# Antibody Fv variants against a PilZ target

The target is the type IV pilus assembly protein PilZ from Desulfovibrionaceae.

Target sequence: MTCPSESRFDGGERRAHPRLFLKAYGFEHFCVLRLEPEGERHKARLVDISRGGARCRMVEHAKQRIVPPRRVLFESDMVCDNVPLTGISCDVRWTRDGEIGIEFHEPLSVGIAELQRMLSA

Starting Fv, numbered sequentially along each chain: VH: QVQLVESGGGVVQPGRSLRLSCAASGFTFSRYYMHWVRQAPGKGLEWVAVMRRSESMKDYVDSVKGRFTISRDNSKNTLYLQMNRLRAEDTAVYYCARNGDKVRINGRRRRTNELAVWGQGTTVTVSS VL: DIQMTQSPSSLSASVGDRVTITCRASQGIDNELGWYQQKPGKAPKRLIYAASNLDSGVPSRFSGSGSGTEFTLTISSVQPEDFVTYYCLQTYSTTSTFGGGTKVEIK

In silico complex, binder last:
């Protein structure tokens, strides 16, 4: 089984992307938001994800408050064909009640079906 | 037969280094999270570190941060723990462990995060 | 980090007794808790995953309950092989934490 090719990457288009709500599917995954440029790691659980962004719930209190807009790297334990879905450049768009909404700078190269498989792996 | 076999333990003086290995067999190594757990003589279990499927998703207990490095080589089905600047309180049996197989939770199948498979342990003694 | 307070640290029971062991988390951890048994000189063995799910091959006298911050392992009728040590483990965070352990001793 192989990942979709990079040629399927919709790099210039910011259409609404279907979201996978992890709790509705019973998925449980960690993610880390790494602040740029200092590298401070903020531990979270993934709440939902699309090709365009994600919503995360913070697990532990951050030493620094995250004030939007803020550049972060999205790091995760998801892997497609041995290629990790990590090091993804994002902006924090909002924070609310312990949750953080991020927008990926470019849409993810994997489609929604592959994203669901990675979450269920 | 799923199996984890630790090696590399020994007796060392404080300040020295050791590298532990955990040879895995009977499963697709690259699909699982791998952990180190230790147990000091007469004491309880202490979780030490996890190596997930991506390099950026490893983590450690605070007492070993900056001194221990967890790593994996998927081509050799082997997990490692590099232990530097060892202290007397690092004396323990070190276990290699793997997370669970897929089970059905809330109508979907996912691997459990709780440690399902354990090795036999390897003993590290740090003493003057 | 998430602290796990396990109680009691030890208890005495007779064969056939009902044994209850508890773990309290310092914050909500949903159902991300496992229970483990460890015989002297041996590696731990998982009994329960996701708070309440019995692992394959584990006798039905073992059960787990709870969610959020309070969790319980129950042995409905303790057998001679059950007089060993038990641990809980949280896996909610990117780090994990064992409880302090409970030694179950024969009375």
């Amino acid at each position: 089984m192989t990942c979709p090719s990079e040629s399927r990457f919709d790099g210039g288009e910011r259409r609404a992307h279907p979201r996978l709500f992890l709790k509705a599917y019973g998925f449980e995954h960690f993610c880390v938001l790494r602040l740029e440029p200092e590298g401070e790691r903020h531990k979270a659980r993934l709440v939902d994800i699309s090709r365009g962004g994600a919503r995360c719930r913070m697990v532990e209190h951050a030493k620094q408050r995250i004030v939007p807009p803020r550049r972060v790297l999205f790091e995760s334990d998801m892997v497609c064909d041995n290629v990790p879905l990590t090091g993804i450049s994002c902006d924090v768009r909002w924070t609310r009640d312990g949750e953080i909404g991020i927008e990926f700078h470019e849409p993810l190269s994997v489609g929604i079906a592959e994203l669901q498989r990675m979450l269920s792996a | 037969q799923v199996q984890l076999v630790e090696s590399g333990g020994g007796v060392v003086q404080p300040g020295r280094s050791l590298r532990l290995s955990c040879a895995a067999s009977g499963f697709t190594f690259s699909r699982y999270y791998m952990h180190w757990v230790r147990q000091a003589p007469g004491k309880g279990l202490e979780w030490v570190a996890v190596m997930r499927r991506s390099e950026s998703m490893k983590d450690y207990v605070d007492s070993v941060k900056g001194r221990f490095t967890i790593s994996r080589d998927n081509s050799k089905n082997t997990l490692y723990l590099q232990m530097n600047r060892l202290r007397a309180e690092d004396t323990a049996v070190y276990y290699c462990a793997r997370n669970g197989d897929k089970v059905r939770i809330n109508g979907r199948r996912r691997r459990t995060n709780e440690l399902a498979v354990w090795g036999q342990g390897t003993t590290v003694t740090v003493s003057s | 980090d998430i602290q796990m307070t396990q109680s009691p640290s030890s208890l005495s029971a007779s064969v056939g007794d009902r044994v209850t062991i508890t773990c309290r988390a310092s914050q909500g951890i949903d159902n991300e808790l496992g229970w483990y048994q460890q015989k002297p000189g041996k590696a731990p063995k998982r009994l329960i995953y996701a708070a309440s799910n019995l692992d394959s091959g584990v006798p039905s006298r073992f059960s787990g309950s709870g969610s959020g911050t309070e969790f319980t392992l129950t042995i409905s009728s303790v057998q001679p092989e059950d007089f060993v040590t038990y641990y809980c483990l949280q896996t909610y965070s990117t780090t994990s934490t064992f409880g302090g352990g409970t030694k179950v001793e024969i009375k």

All structures and binding effects described here are computed predictions, not experimental findings.

## Heavy-chain loops around target Asp77

Benchmarked against the starting design, the variant with heavy-chain Y33R, R108L and R111I ranks lower for predicted binding. In CDR-H1, Arg33 forms a salt bridge with target Asp77 where Tyr33 offered a hydrogen bond and packing. In CDR-H3, Leu108 moves from target Tyr25 to Lys23 and Gly26 through Glu28, and Ile111 gives up target Ala121. The pose shifts and heavy-chain Arg52 and Met57 leave target Phe30, which may outweigh the new charge pair.

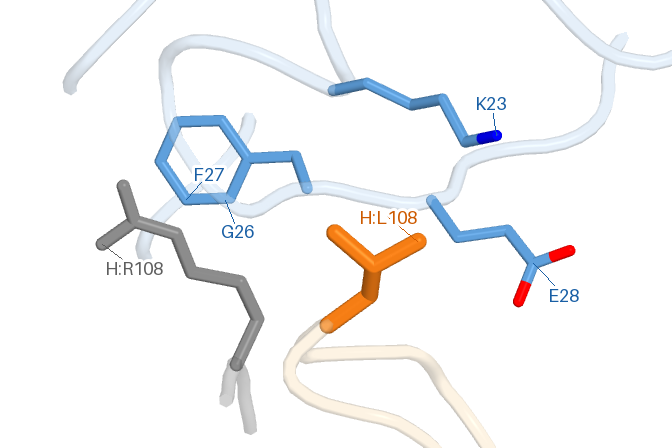
Heavy-chain R108L near target Lys23, Gly26, Phe27 and Glu28, with the old binder laid onto the new pose (old side chain gray, new orange, target residues blue). Throughout, dashed lines are the polar contacts of just the one model drawn; a bond that most other predictions lack is treated as absent in the text.

The next variant tries heavy-chain S54W, S56Y and R111M; binding drops sharply, per the model. No reliable complex is obtained. Ser54 in CDR-H2 normally hydrogen-bonds to the backbone of target Ser76 and rests on Pro84, a site that tryptophan may crowd.

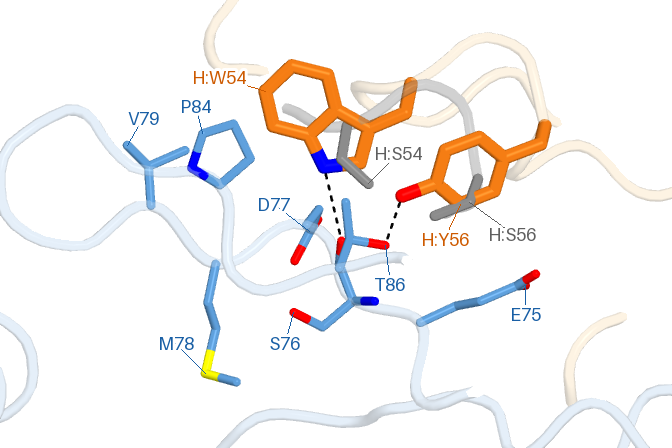
Heavy-chain S54W and S56Y near target Glu75 through Val79, Pro84 and Thr86.

For heavy-chain R53D, D59N and R110G, the predicted verdict is a large loss. The placement becomes uncertain. Asp53 would put a negative charge near target Asp77, Asn59 cannot keep the salt bridge to target Lys43, and Gly110 has no side chain to lay against target Phe27 and Glu28. Any of these could contribute.

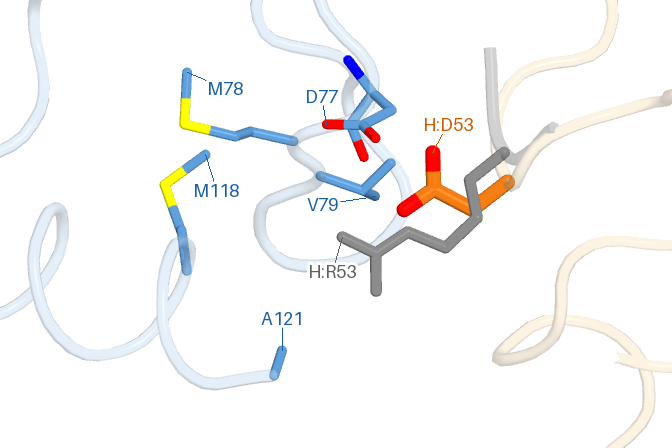
Heavy-chain R53D near target Asp77, Met78 and Val79, with the variant laid onto the earlier pose.

It would seem that heavy-chain S56Y, K58E and R110Y leave predicted affinity lower. Tyr56 reaches target Arg34 and Glu75, and the backbones of Tyr56 and Glu58 both hydrogen-bond to target Arg41. However, Tyr110 only grazes target Glu28, while heavy-chain Arg52 and Arg108 lose target Phe30 and Tyr25, respectively. The additions apparently do not repay the lost aromatic packing.

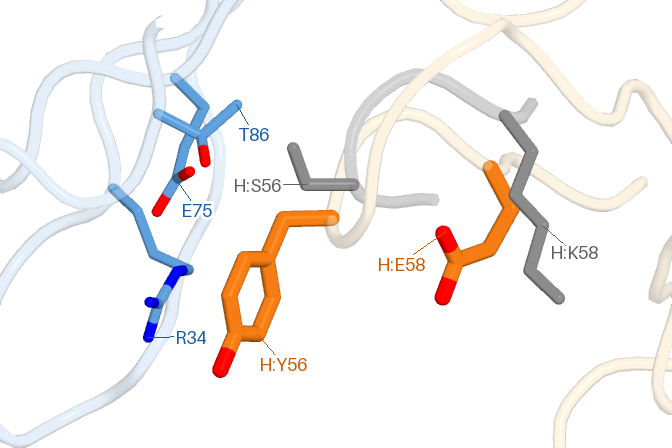
Heavy-chain S56Y and K58E with target Arg34, Glu75 and Thr86.

Heavy-chain S54M and S56K with light-chain Q27F render the modelled binder much less sticky toward the target. No dependable pose emerges. Light-chain Gln27 had no stable contact to lose, so suspicion falls on enlarging the two CDR-H2 serines, although neither is tested alone.

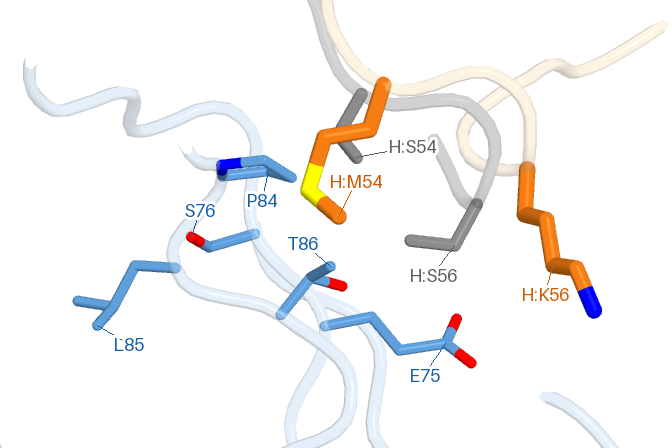
Heavy-chain S54M and S56K near target Glu75, Ser76 and Pro84 through Thr86, with the variant laid onto the earlier pose.

With heavy-chain Y33W and R108P in place, the target is predicted to be engaged less well than by the current lead. Trp33 keeps the hydrogen bond to target Asp77 but packs against Phe30 instead, and Pro108 still meets target Tyr25. These contacts do not explain the decline.

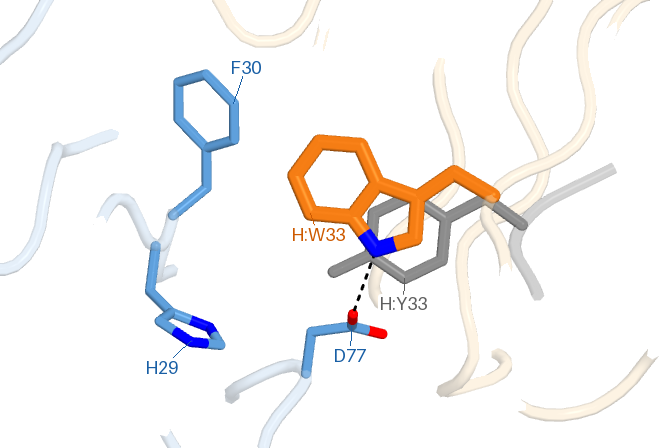
Heavy-chain Y33W with target His29, Phe30 and Asp77.

Against the current lead, heavy-chain Y33R, M57L and I105L rank far lower for predicted binding. The model cannot place this variant reliably. Ile105 only brushed target Tyr25, but Met57 in CDR-H2 spanned target Phe30, Cys31, Val32, Ser76 and Asp77. Branched leucine may fit that surface less readily than flexible methionine.

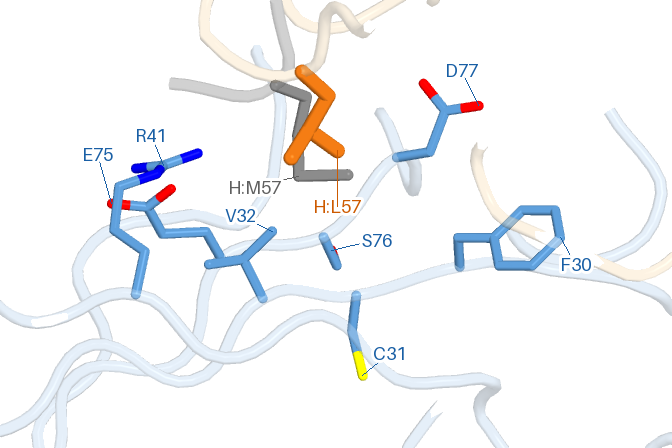
Heavy-chain M57L with target Phe30 through Val32, Arg41 and Glu75 through Asp77.

## CDR-L3 and the surface around target Lys43

Light-chain T94M is tried alone; binding rises, per the model. Thr94 touched target Phe30 and Lys43, whereas Met94 concentrates on Phe30, whose ring plausibly suits a longer nonpolar partner. Heavy-chain Arg52 gains a salt bridge to target Asp77 as heavy-chain Tyr33 lets go of it, and light-chain Thr95 hydrogen-bonds to target Glu60. This variant becomes the current lead.

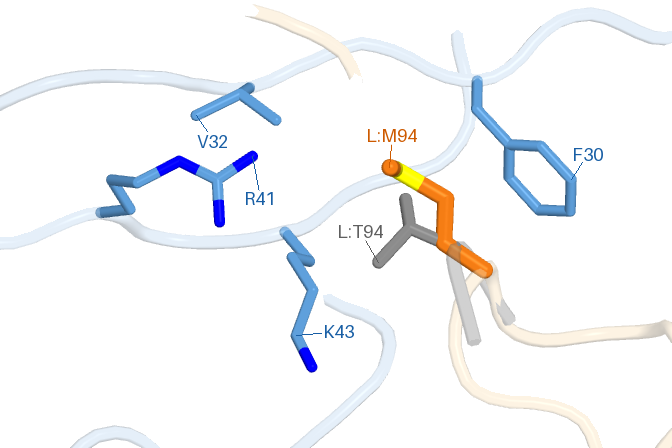
Light-chain T94M with target Phe30, Val32, Arg41 and Lys43.

For heavy-chain N113E with light-chain Y92I, the computed verdict is a gain. Asn113 in CDR-H3 hardly reached target Phe30, but Glu113 forms a salt bridge with target Lys43. Ile92 abandons the tyrosine's packing on target Arg45 and Val59, and its backbone hydrogen bond switches from Arg45 to Lys43. Charge pairing may help, but the pose also shifts and neither substitution is isolated. Both are carried forward.

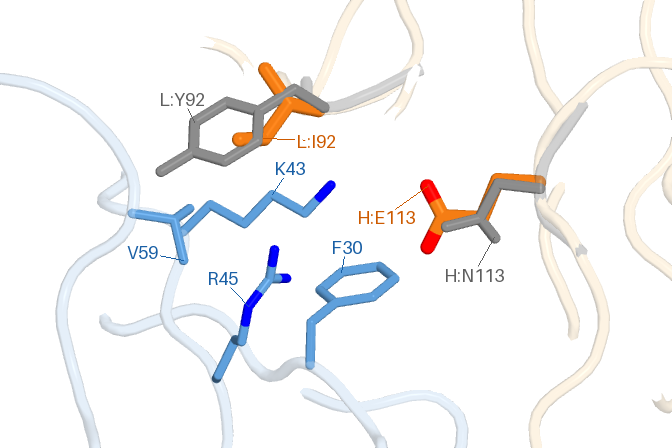
Light-chain Y92I and heavy-chain N113E with target Phe30, Lys43, Arg45 and Val59, with the old binder laid onto the new pose.

## Charged positions in CDR-H2 and CDR-H3

Heavy-chain D59K and R109G would seem to leave predicted affinity far lower. The pose is no longer trustworthy. Asp59 now pairs with target Arg41, which lysine should repel. Glycine may also loosen CDR-H3 where the Arg109 backbone hydrogen-bonds to the backbones of target Gly26 and Glu28.

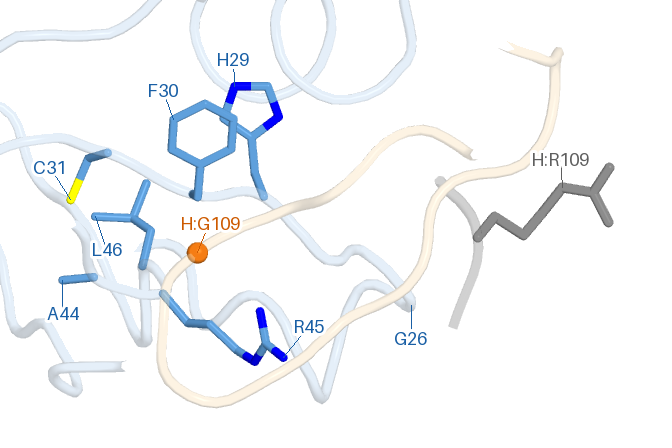
Heavy-chain R109G near target Gly26, His29, Phe30 and Arg45, with the variant laid onto the earlier pose.

Heavy-chain R53Y and D59Y with light-chain D30H make the binder, as modelled, much less sticky. Tyr53 adds target Pro84 to its packing on Asp77 and Val79. Yet Tyr59 merely rests on target Arg41 and His30 grazes target Arg45, where each aspartate formed a salt bridge. Rings appear to be poor replacements for these charge pairs.

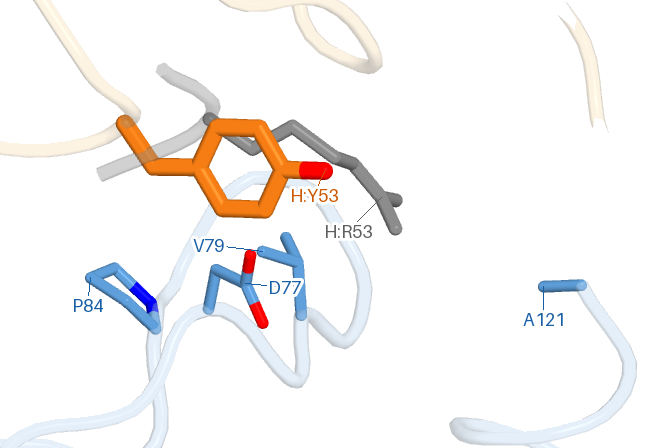
Heavy-chain R53Y with target Asp77, Val79, Pro84 and Ala121.

With heavy-chain R53N, R110S and R111K in place, predicted engagement is far worse than by the current lead. Asn53 hydrogen-bonds to the backbone of target Asp77 but loses Val79, and Lys111 makes no stable contact. Short, neutral Ser110 forfeits the salt bridge and packing with target Glu28. Heavy-chain Ser54 and Lys102 also lose hydrogen bonds, so the cost is probably shared.

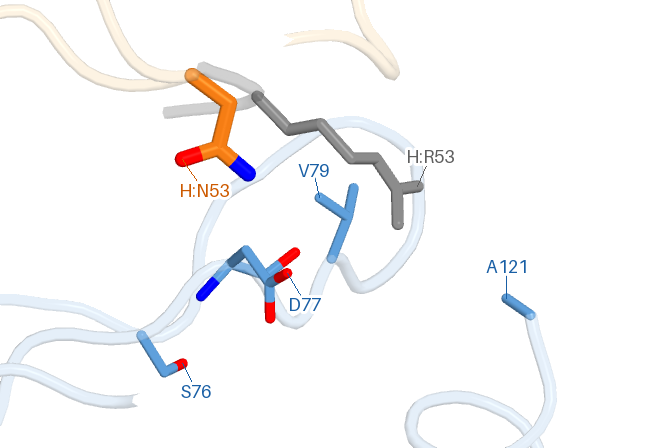
Heavy-chain R53N with target Ser76, Asp77, Val79 and Ala121.

## Contacts along target residues 23 to 32

Benchmarked against the current lead, heavy-chain R108K ranks about equally for predicted binding. Lys108 still lies along target Gly26, Phe27 and Glu28, but loses Lys23 and a hydrogen bond to the Phe27 backbone. Those contacts seem dispensable, and the lead is unchanged.

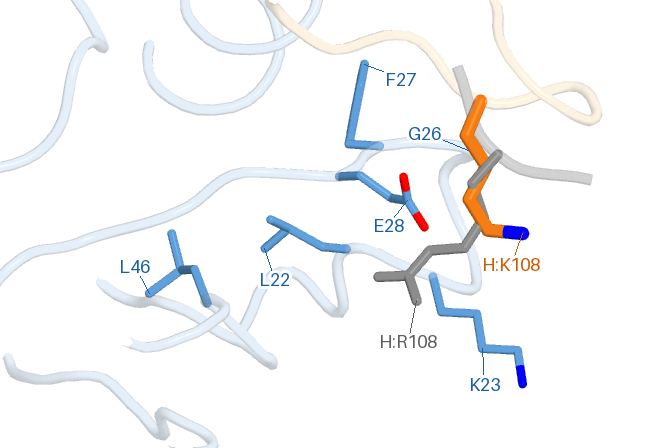
Heavy-chain R108K with target Leu22, Lys23, Gly26 through Glu28 and Leu46.

Heavy-chain R109K is tried next; binding holds steady, per the model. The hydrogen bonds to target Gly26 and Glu28 persist, as expected for contacts made between backbones. The substitution is not retained.

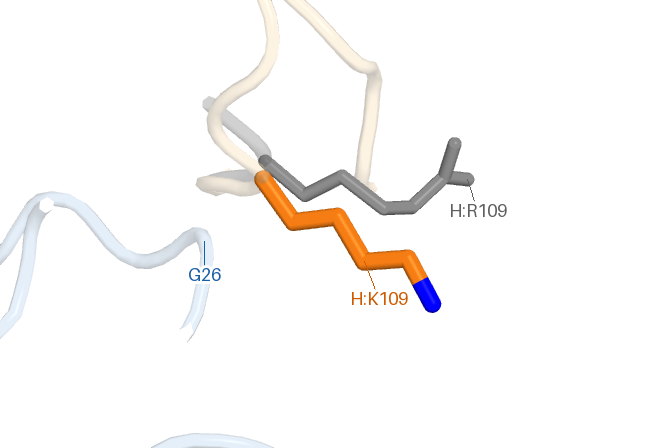
Heavy-chain R109K beside target Gly26.

For heavy-chain V103A and R108K with light-chain I92Y, the predicted verdict is a gain. Position 103 has no stable contact before or after. Lys108 now hydrogen-bonds to the backbone of target Ala24 and packs against Tyr25 and Gly26. Restored Tyr92 recovers target Arg45 and Val59, and heavy-chain Arg52 regains its salt bridge to target Asp77. Because R108K alone was neutral, the benefit probably involves the other substitutions or their combination. All three enter the lead.

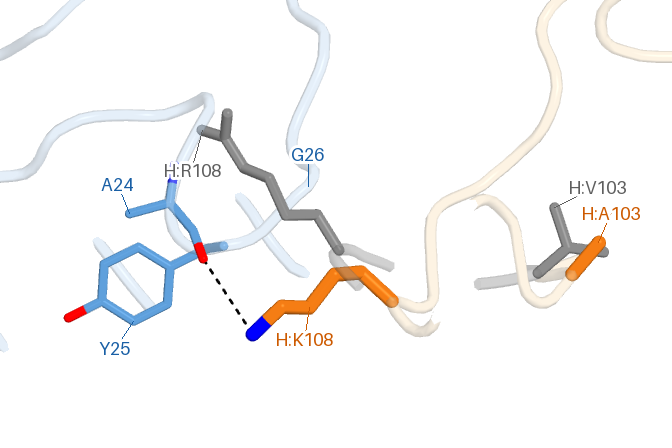
Heavy-chain R108K and V103A with target Ala24, Tyr25 and Gly26, with the old binder laid onto the new pose.

Heavy-chain R52Y, M57Q and R110I would seem to leave modelled affinity far lower. No credible pose remains. Tyr52 cannot form the salt bridge to target Asp77, Gln57 brings a polar amide to target Phe30, Cys31 and Val32, and Ile110 removes a positive charge beside target Glu28. Their separate effects are unresolved.

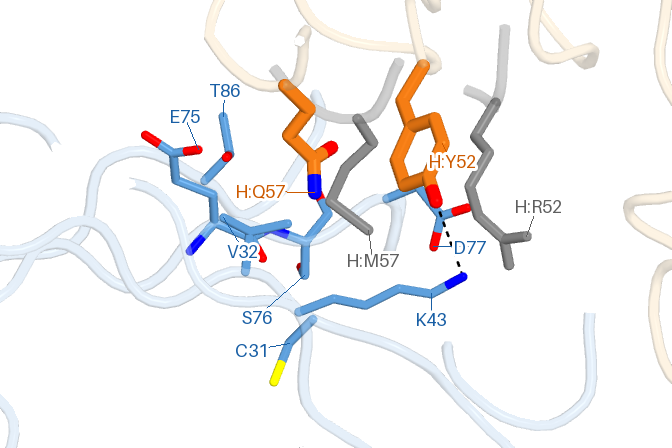
Heavy-chain M57Q and R52Y near target Cys31, Val32, Lys43, Glu75 through Asp77 and Thr86.

## The interface as a whole

The best design carries heavy-chain V103A, R108K and N113E and light-chain T94M. Its predicted binding is far better than that of the starting design, and its interface is confidently modelled.

Final sequence: VH: QVQLVESGGGVVQPGRSLRLSCAASGFTFSRYYMHWVRQAPGKGLEWVAVMRRSESMKDYVDSVKGRFTISRDNSKNTLYLQMNRLRAEDTAVYYCARNGDKARINGKRRRTEELAVWGQGTTVTVSS VL: DIQMTQSPSSLSASVGDRVTITCRASQGIDNELGWYQQKPGKAPKRLIYAASNLDSGVPSRFSGSGSGTEFTLTISSVQPEDFVTYYCLQTYSMTSTFGGGTKVEIK

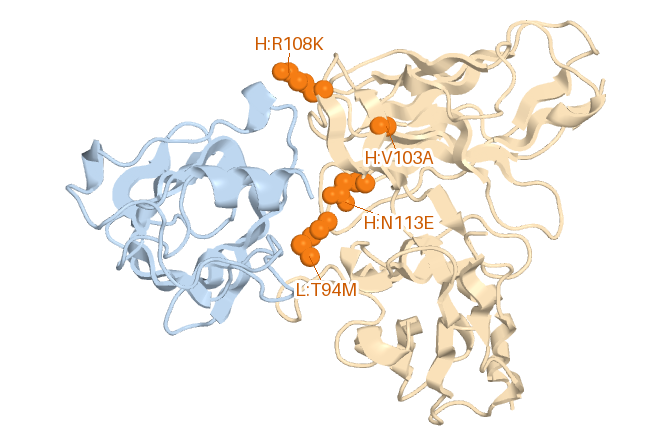
The final complex, with the target pale blue, the binder pale orange and side chains that differ from the start as orange spheres.

The predictions favor close packing around target Phe30, supplied by heavy-chain Arg52, Met57 and Glu113 and light-chain Met94. Methionine at light-chain 94 is the only improvement shown in isolation. Around this patch they favor complementary charges: heavy-chain Arg52 with target Asp77, heavy-chain Asp59 with target Arg41 and Lys43, and light-chain Glu32 with target Arg45.

The favored CDR-H2 keeps Arg53 against target Asp77 and Val79, and small serines at 54 and 56 for hydrogen bonding. CDR-H3 accepts arginine or lysine at 108 and 109 and retains Arg110 beside target Glu28, while light-chain Tyr92 covers target Arg45 and Val59.

The predictions argue against enlarging heavy-chain Ser54 or Ser56, replacing heavy-chain Met57, or removing the charge at heavy-chain 52, 53, 59 or 110. Each warning rests on variants with several substitutions, so the cost at any single position remains an inference.